User: The target is the bacterial protein CcdB: MSKRVLVVDDSNLMRHCIVSCLAEAGHSVVGKARDGGEAVALYRELLPDVVTMDVTMRGKDGIAAAREILDFDPGASIVFYTLIEGPGIAKQLKEIPMLNVIRKGDEQELLRALEAKA

The starting nanobody, numbered sequentially like the target, is: EVQLLESGGGEVQPGGSLRLSCAASGFTFSKSRMSWYRQAPGKQREWVSVINIKGYTRYAESVKGRFTISRDNAKNTLYLQMSSLRAEDTAVYYCAKHDKTRGGIGYYWGQGTLVTVKP

Predicted starting complex, target first:
């Protein structure tokens, strides 16, 4: 089932890879953001079905962006697609409701998360 | 269990109007993000509109300015007011409840209601 996805990653190469992966799976990438500030702004504009969110980005990071998005839209669905770098990041991620964290490069697990049934 | 029952579909002339309803039960409607989707014959199901729990709305470009999504939390009912209907709006319309269960995003779907815009 096609989902409207906002892709957030500060790497041009990684964003392209994620977009290609999602498009091949039949999803619609409705927006692309390079940092947490853009992610929040585009989320408000688009109300996408899901956000794939990098954590470590310059400026507003993915965790801060996720908190702002959830404050705006408590029903938001956010899948972190990121490298887990140390226990501090892991602890902060566990504090976010409805946590789903997938390691960068694991495209099969990313697609599985977006296609999960209720 | 989640139940979604769409109604209000039917045949209409081009330029006409219809209001679709979706009666919801089995969950806390006021705390759920709700959407309308549609599926034309031979095509993939496509997003039409969404409304979040705070009442913010968004629309597919093809329906913007013609369709209005709304909700009545007291009646557990989602609505889609359709006006200026066109032949390309002919489709089965589905009410959808978003679900954020662990492992991703899920949807619960109604059975759909058919809207036919006569040529």
């Amino acid at each position: 089932m096609s989902k409207r996805v906002l892709v957030v990653d500060d790497s041009n190469l990684m964003r392209h890879c994620i977009v290609s992966c999602l498009a091949e799976a039949g999803h619609s990438v409705v927006g692309k953001a390079r940092d947490g500030g853009e992610a929040v702004a585009l989320y408000r504009e688009l109300l996408p079905d899901v956000v794939t969110m990098d954590v470590t980005m310059r400026g507003k990071d993915g965790i801060a962006a996720a908190r702002e998005i959830l404050d705006f839209d408590p029903g938001a669905s956010i899948v972190f697609y990121t490298l887990i770098e140390g226990p501090g990041i892991a602890k902060q991620l566990k504090e976010i409701p409805m946590l789903n964290v997938i390691r960068k490069g694991d495209e099969q697990e990313l697609l599985r998360a977006l296609e999960a049934k209720a | 269990e989640v139940q979604l029952l769409e109604s209000g579909g039917g045949e209409v002339q081009p330029g006409g109007s219809l209001r679709l309803s979706c009666a919801a039960s089995g969950f806390t409607f006021s705390k759920s993000r709700m959407s309308w989707y549609r599926q034309a014959p031979g095509k993939q199901r496509e997003w039409v509109s969404v409304i979040n729990i705070k009442g913010y709305t968004r629309y597919a470009e093809s329906v913007k300015g013609r369709f209005t999504i709304s909700r009545d939390n007291a009646k557990n009912t989602l609505y889609l007011q359709m006006s200026s209907l066109r032949a390309e709006d002919t489709a089965v319309y589905y009410c959808a409840k978003h679900d954020k269960t662990r492992g991703g995003i899920g949807y619960y779907w109604g059975q759909g209601t058919l809207v036919t815009v006569k040529p």

Advisor: All structures and binding outcomes here come from a prediction model, and none is measured experimentally.

User: What happens with H to N at position 98 and R to I at position 102 of the nanobody?

Advisor: Predicted affinity is lower. In the starting CDR3, H98 rests against target D49 and R102 grazes target N100. The model cannot place the mutant reliably, so the new contacts are unknown and neither mutation can be singled out.

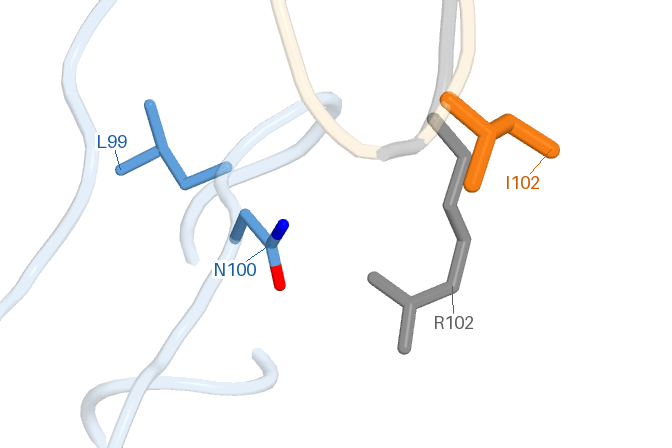
R to I at position 102, with the old side chain gray, the new one orange, and target L99 and N100 blue. The close-ups each come from a single predicted structure, whose polar contacts are dashed; the text follows the consensus of the predictions, so the two can differ.

User: What about K to S at position 54 with Y to E at position 107?

Advisor: This design is a poorer predicted binder. K54 in CDR2 hydrogen-bonds to the backbone of target D71, while Y107 in CDR3 lies against target M1 and K3 and hydrogen-bonds to D49. No dependable pose emerges, but glutamate would remove the ring and might repel that aspartate.

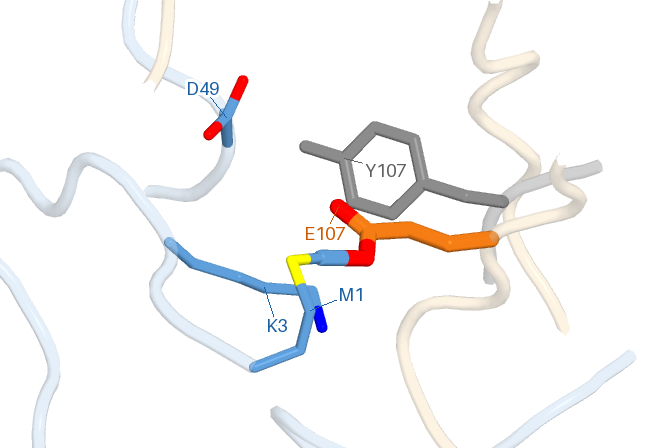
Y to E at position 107, beside target M1, K3 and D49.

User: And R to M at position 102 with G to Q at position 106?

Advisor: By the model, it is less likely to bind. Both CDR3 residues start with only glancing contacts, R102 with target N100 and G106 with target A116 and K117. These do not explain the loss, and the mutant's placement is uncertain.

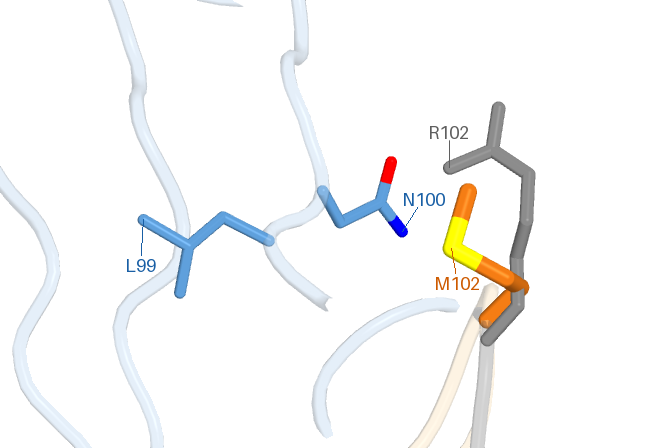
R to M at position 102, near target L99 and N100.

User: How does R to Y at position 58 fare with G to Q at position 104?

Advisor: Predicted affinity is far lower. R58 in CDR2 hydrogen-bonds to the backbone of target R44 and E45, whereas G104 in CDR3 hardly meets the target. Tyrosine probably cannot reproduce arginine's bonds, though without a reliable pose the glutamine remains a suspect too.

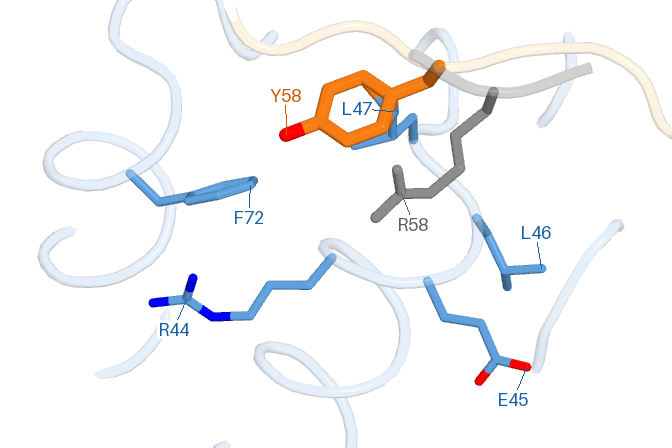
R to Y at position 58, with target R44, E45, L46, L47 and F72.

User: Next is K to E at position 100 with Y to V at position 108.

Advisor: That is inferior by the score. In CDR3, K100 leans on target G75 and M98, and Y108 just reaches target A118. Reversing the lysine's charge may be costly on a face bearing several aspartates, but there is no trustworthy complex to confirm it.

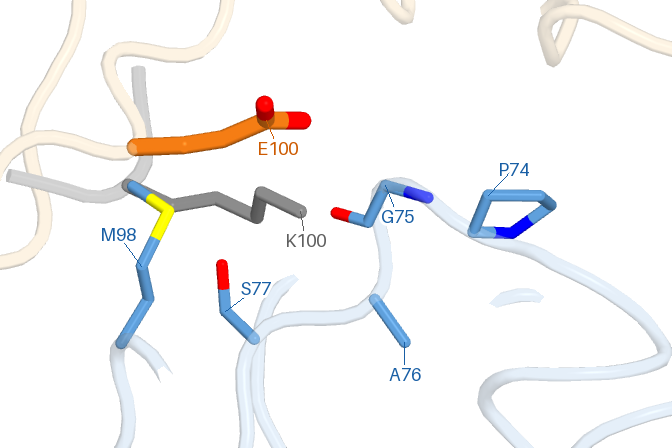
K to E at position 100, near target G75, S77 and M98.

User: What about H to Q at position 98 with G to Y at position 103?

Advisor: This design is a better predicted binder and becomes the parent sequence. Where H98 pressed against target D49, Q98 lightly touches target D49 and S77. Y103, also in CDR3, skims target N100, R112 and A113 as glycine did. These faint contacts explain neither the gain nor which mutation supplies it.

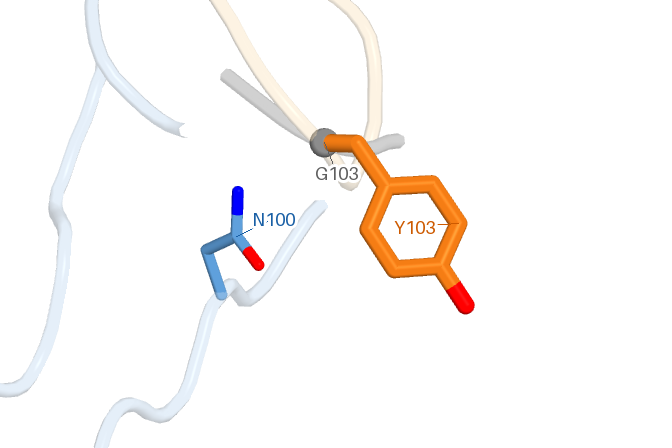
G to Y at position 103, beside target N100.

User: And G to R at position 104 with I to V at position 105?

Advisor: Predicted affinity is lower than for the new parent sequence. I105 in CDR3 nestles among target K3, V50 and S77, with backbone hydrogen bonds to K3, A113 and A116. Valine loses the V50 contact and the bonds to K3 and A116, while R104 only brushes target A113. The shorter side chain may seat the loop less well, despite a new backbone bond from Y103 to target N100, but losing the flexible glycine could also matter.

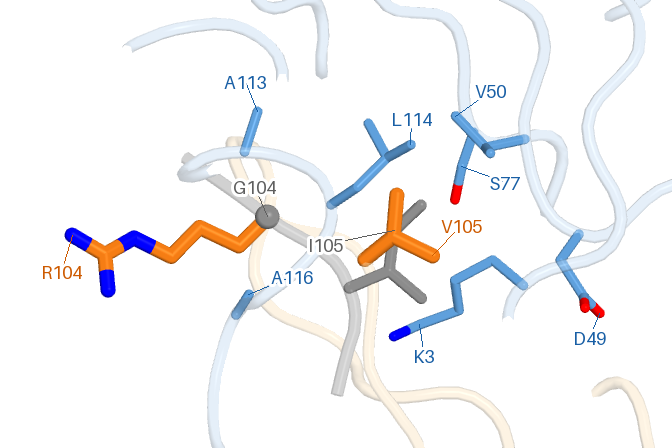
I to V at position 105 and G to R at position 104, with target K3, V50, S77 and A113.

User: What comes of K to I at position 54 with Y to R at position 107?

Advisor: The model rates it far less likely to bind. The mutations remove the lysine that bonds to target D71 and the tyrosine that contacts target M1, K3 and D49, and no clear pose remains. Neither charge has helped at position 107, suggesting that the ring matters, although position 54 changes in both cases.

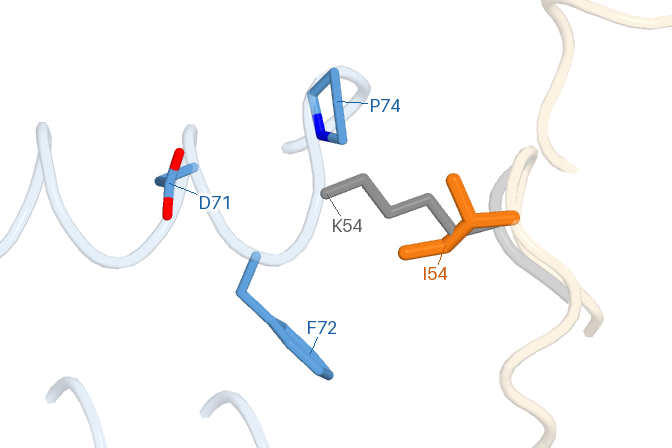
K to I at position 54, overlaid on the parent sequence's pose near target D71, F72 and P74.

User: What does I to Y at position 53 do?

Advisor: It gives a poorer predicted binder. Either side chain at this CDR2 position sits against target P74, so the contacts offer no explanation. Perhaps a compact aliphatic group fits the proline better than a bulky ring.

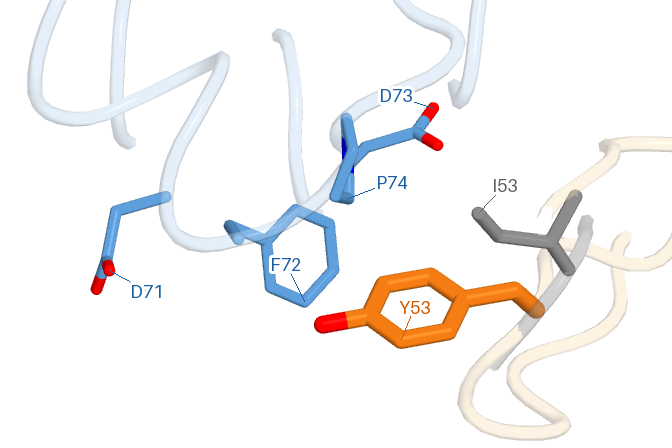
I to Y at position 53, with target D71, F72, D73 and P74.

User: And I to P at position 105?

Advisor: By the score, this design is inferior. Proline keeps the contacts with target K3, V50 and S77 but loses the backbone bonds to A113 and A116, and binder K100 comes away from target S77. Proline lacks an amide hydrogen and constrains the chain, which probably spoils the backbone pairing.

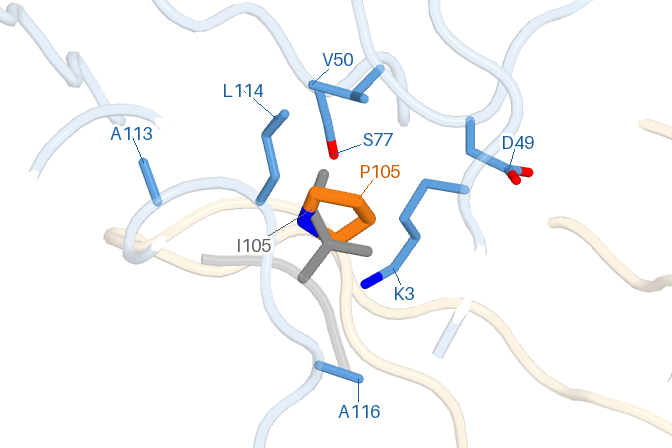
I to P at position 105, among target K3, V50, S77, A113 and A116.

User: How about N to R at position 52 with I to N at position 105?

Advisor: Predicted affinity is much lower. N52 in CDR2 hydrogen-bonds to target D73, and I105 covers target V50. The mutant has no convincing placement. Arginine may be too large at the first site, or asparagine too polar at the second.

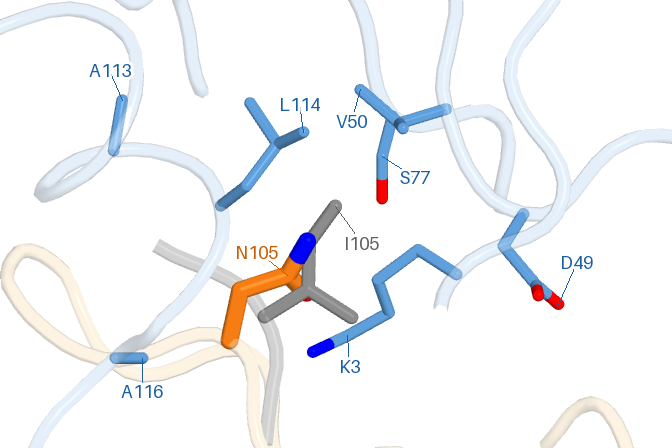
I to N at position 105, overlaid on the parent sequence's pose near target K3, V50 and S77.

User: What about N to T at position 52?

Advisor: Predicted affinity is higher, and this becomes the parent sequence. Threonine gives up the hydrogen bond to target D73 but still touches it, and now also meets target L47. Its methyl group plausibly gains more against the leucine than the polar bond was worth.

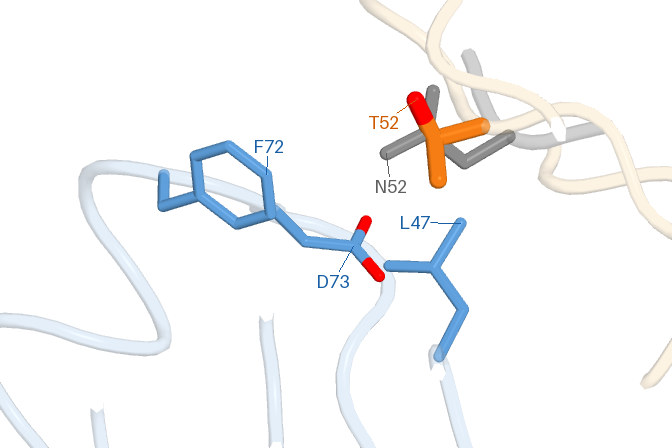
N to T at position 52, beside target L47, F72 and D73.

User: Next is V to D at position 50 with D to S at position 99.

Advisor: It is a far poorer predicted binder. Binder V50 in CDR2 rests on target L47, while D99 in CDR3 has no lasting target contact. The model finds no settled pose. Placing a charge against leucine is a likely cost, though D99 might help shape its loop.

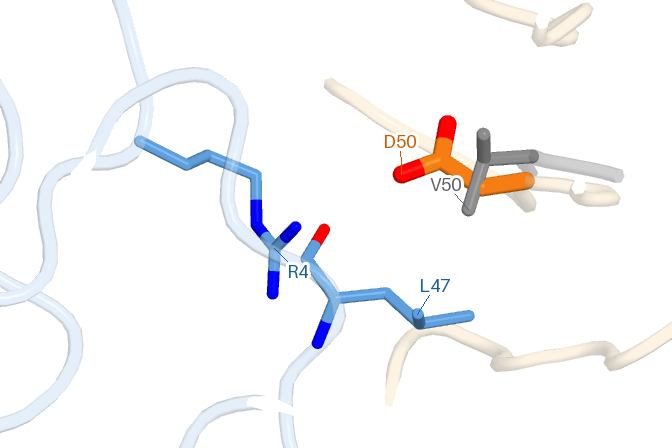
V to D at position 50, near target R4 and L47.

User: And T to N at position 52 with K to S at position 100?

Advisor: This design is less likely to bind, by the model. N52 regains its bond to target D73 but loses L47. S100 hydrogen-bonds to target S77, replacing lysine's bonds to the backbone of G75 and A76. A new salt bridge from binder R33 to target D49 and a backbone bond from R102 to target N100 do not compensate. The reversion undoes an earlier gain, so serine's own effect is unclear.

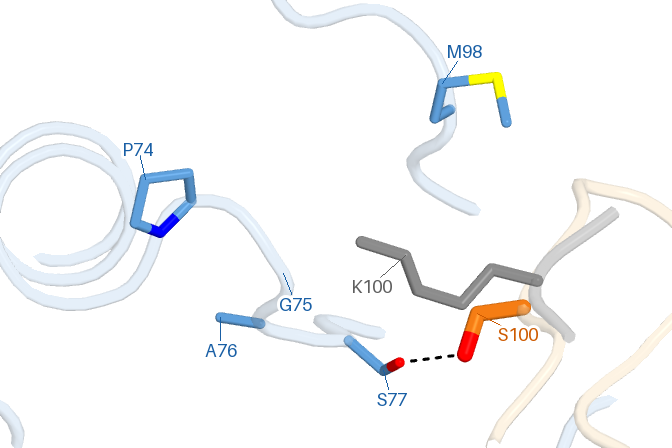
K to S at position 100, with target G75, A76 and S77.

User: What happens with Y to L at position 56 and R to Y at position 102?

Advisor: The design is far inferior by the score. L56 in CDR2 still touches target F72, and Y102 adds a backbone hydrogen bond to target N100. However, R33 in CDR1 loses its salt bridge with target D73 and its hydrogen bond to Y43. That indirect loss may contribute, but cannot be traced to either mutation alone.

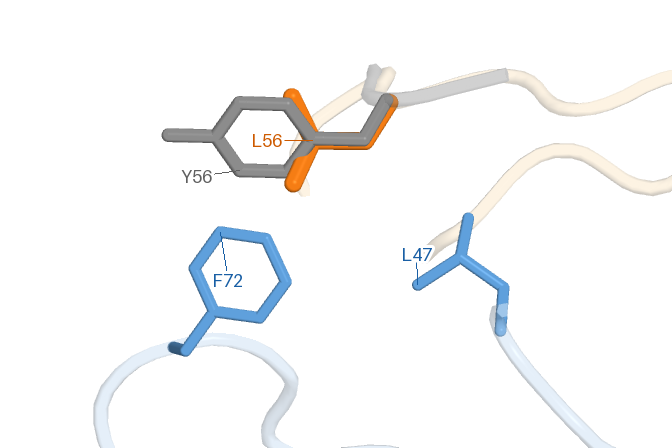
Y to L at position 56, beside target L47 and F72.

User: How about R to D at position 33 with G to F at position 104?

Advisor: Binding is much less likely, by the model. R33 pairs with target D73 and hydrogen-bonds to Y43 and the backbone of L47 and P48. Aspartate would probably be repelled by this oxygen-rich site. G104 only skirts the target, but phenylalanine could distort the loop, and the mutant's pose is unresolved.

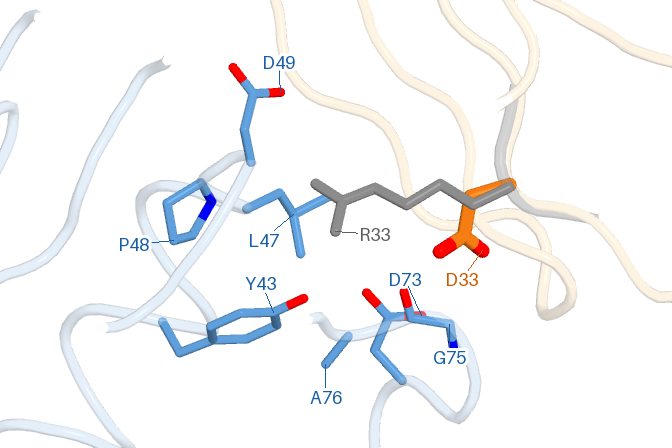
R to D at position 33, overlaid on the parent sequence's pose near target Y43, L47, P48, D49 and D73.

User: And Y to G at position 103 with G to S at position 106?

Advisor: This design is superior by the score and is carried forward. Position 103 stays peripheral, while S106 settles against target A116, which glycine only grazed. Binder R33 loses its bond to target Y43, so that bond appears dispensable. The serine contact may help, as may restored flexibility at position 103.

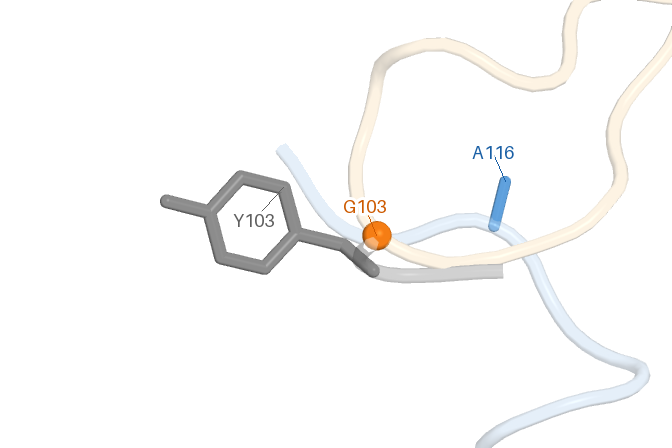
Y to G at position 103, with target A116.

User: Which design is best overall, and what does this target want?

Advisor: That last design, a far better predicted binder than the start, has the sequence: EVQLLESGGGEVQPGGSLRLSCAASGFTFSKSRMSWYRQAPGKQREWVSVITIKGYTRYAESVKGRFTISRDNAKNTLYLQMSSLRAEDTAVYYCAKQDKTRGGISYYWGQGTLVTVKP

It retains N to T at position 52, H to Q at position 98 and G to S at position 106, of which only the first is tested alone. In its confidently modelled interface, Q98 hydrogen-bonds to target S77 and the backbone of D49.

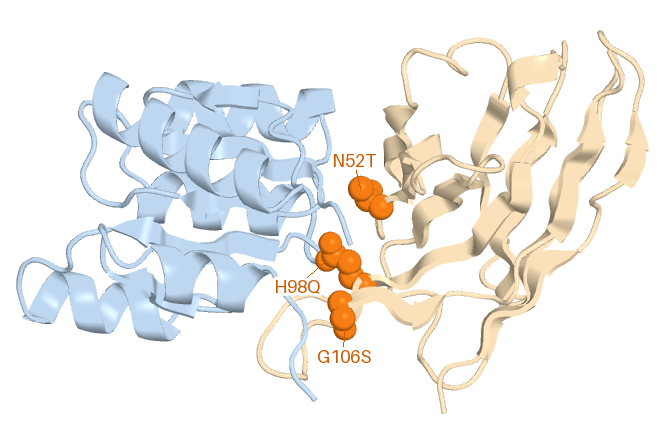
The final complex, with the target pale blue, the binder pale orange and side chains that differ from the start as orange spheres.

The predictions favor arginine at binder position 33 against target D73, and long hydrogen-bond donors at 54, 58, 98 and 100 that reach the target's backbone. They favor compact side chains at 50, 52 and 53 against target L47 and P74, isoleucine at 105 with its backbone free to pair, and perhaps serine at 106. Tyrosines remain at 56, against target F72, and at 107, against target M1 and D49. Framework Y37, W47 and W109 cover target M1 and R4, though they are never varied.

The predictions disfavor tyrosine at 53 and proline at 105. On the less certain evidence of paired mutations, they also discourage acidic residues at 33, 50, 100 and 107, a shorter or polar side chain at 105, and replacing R58 or G104.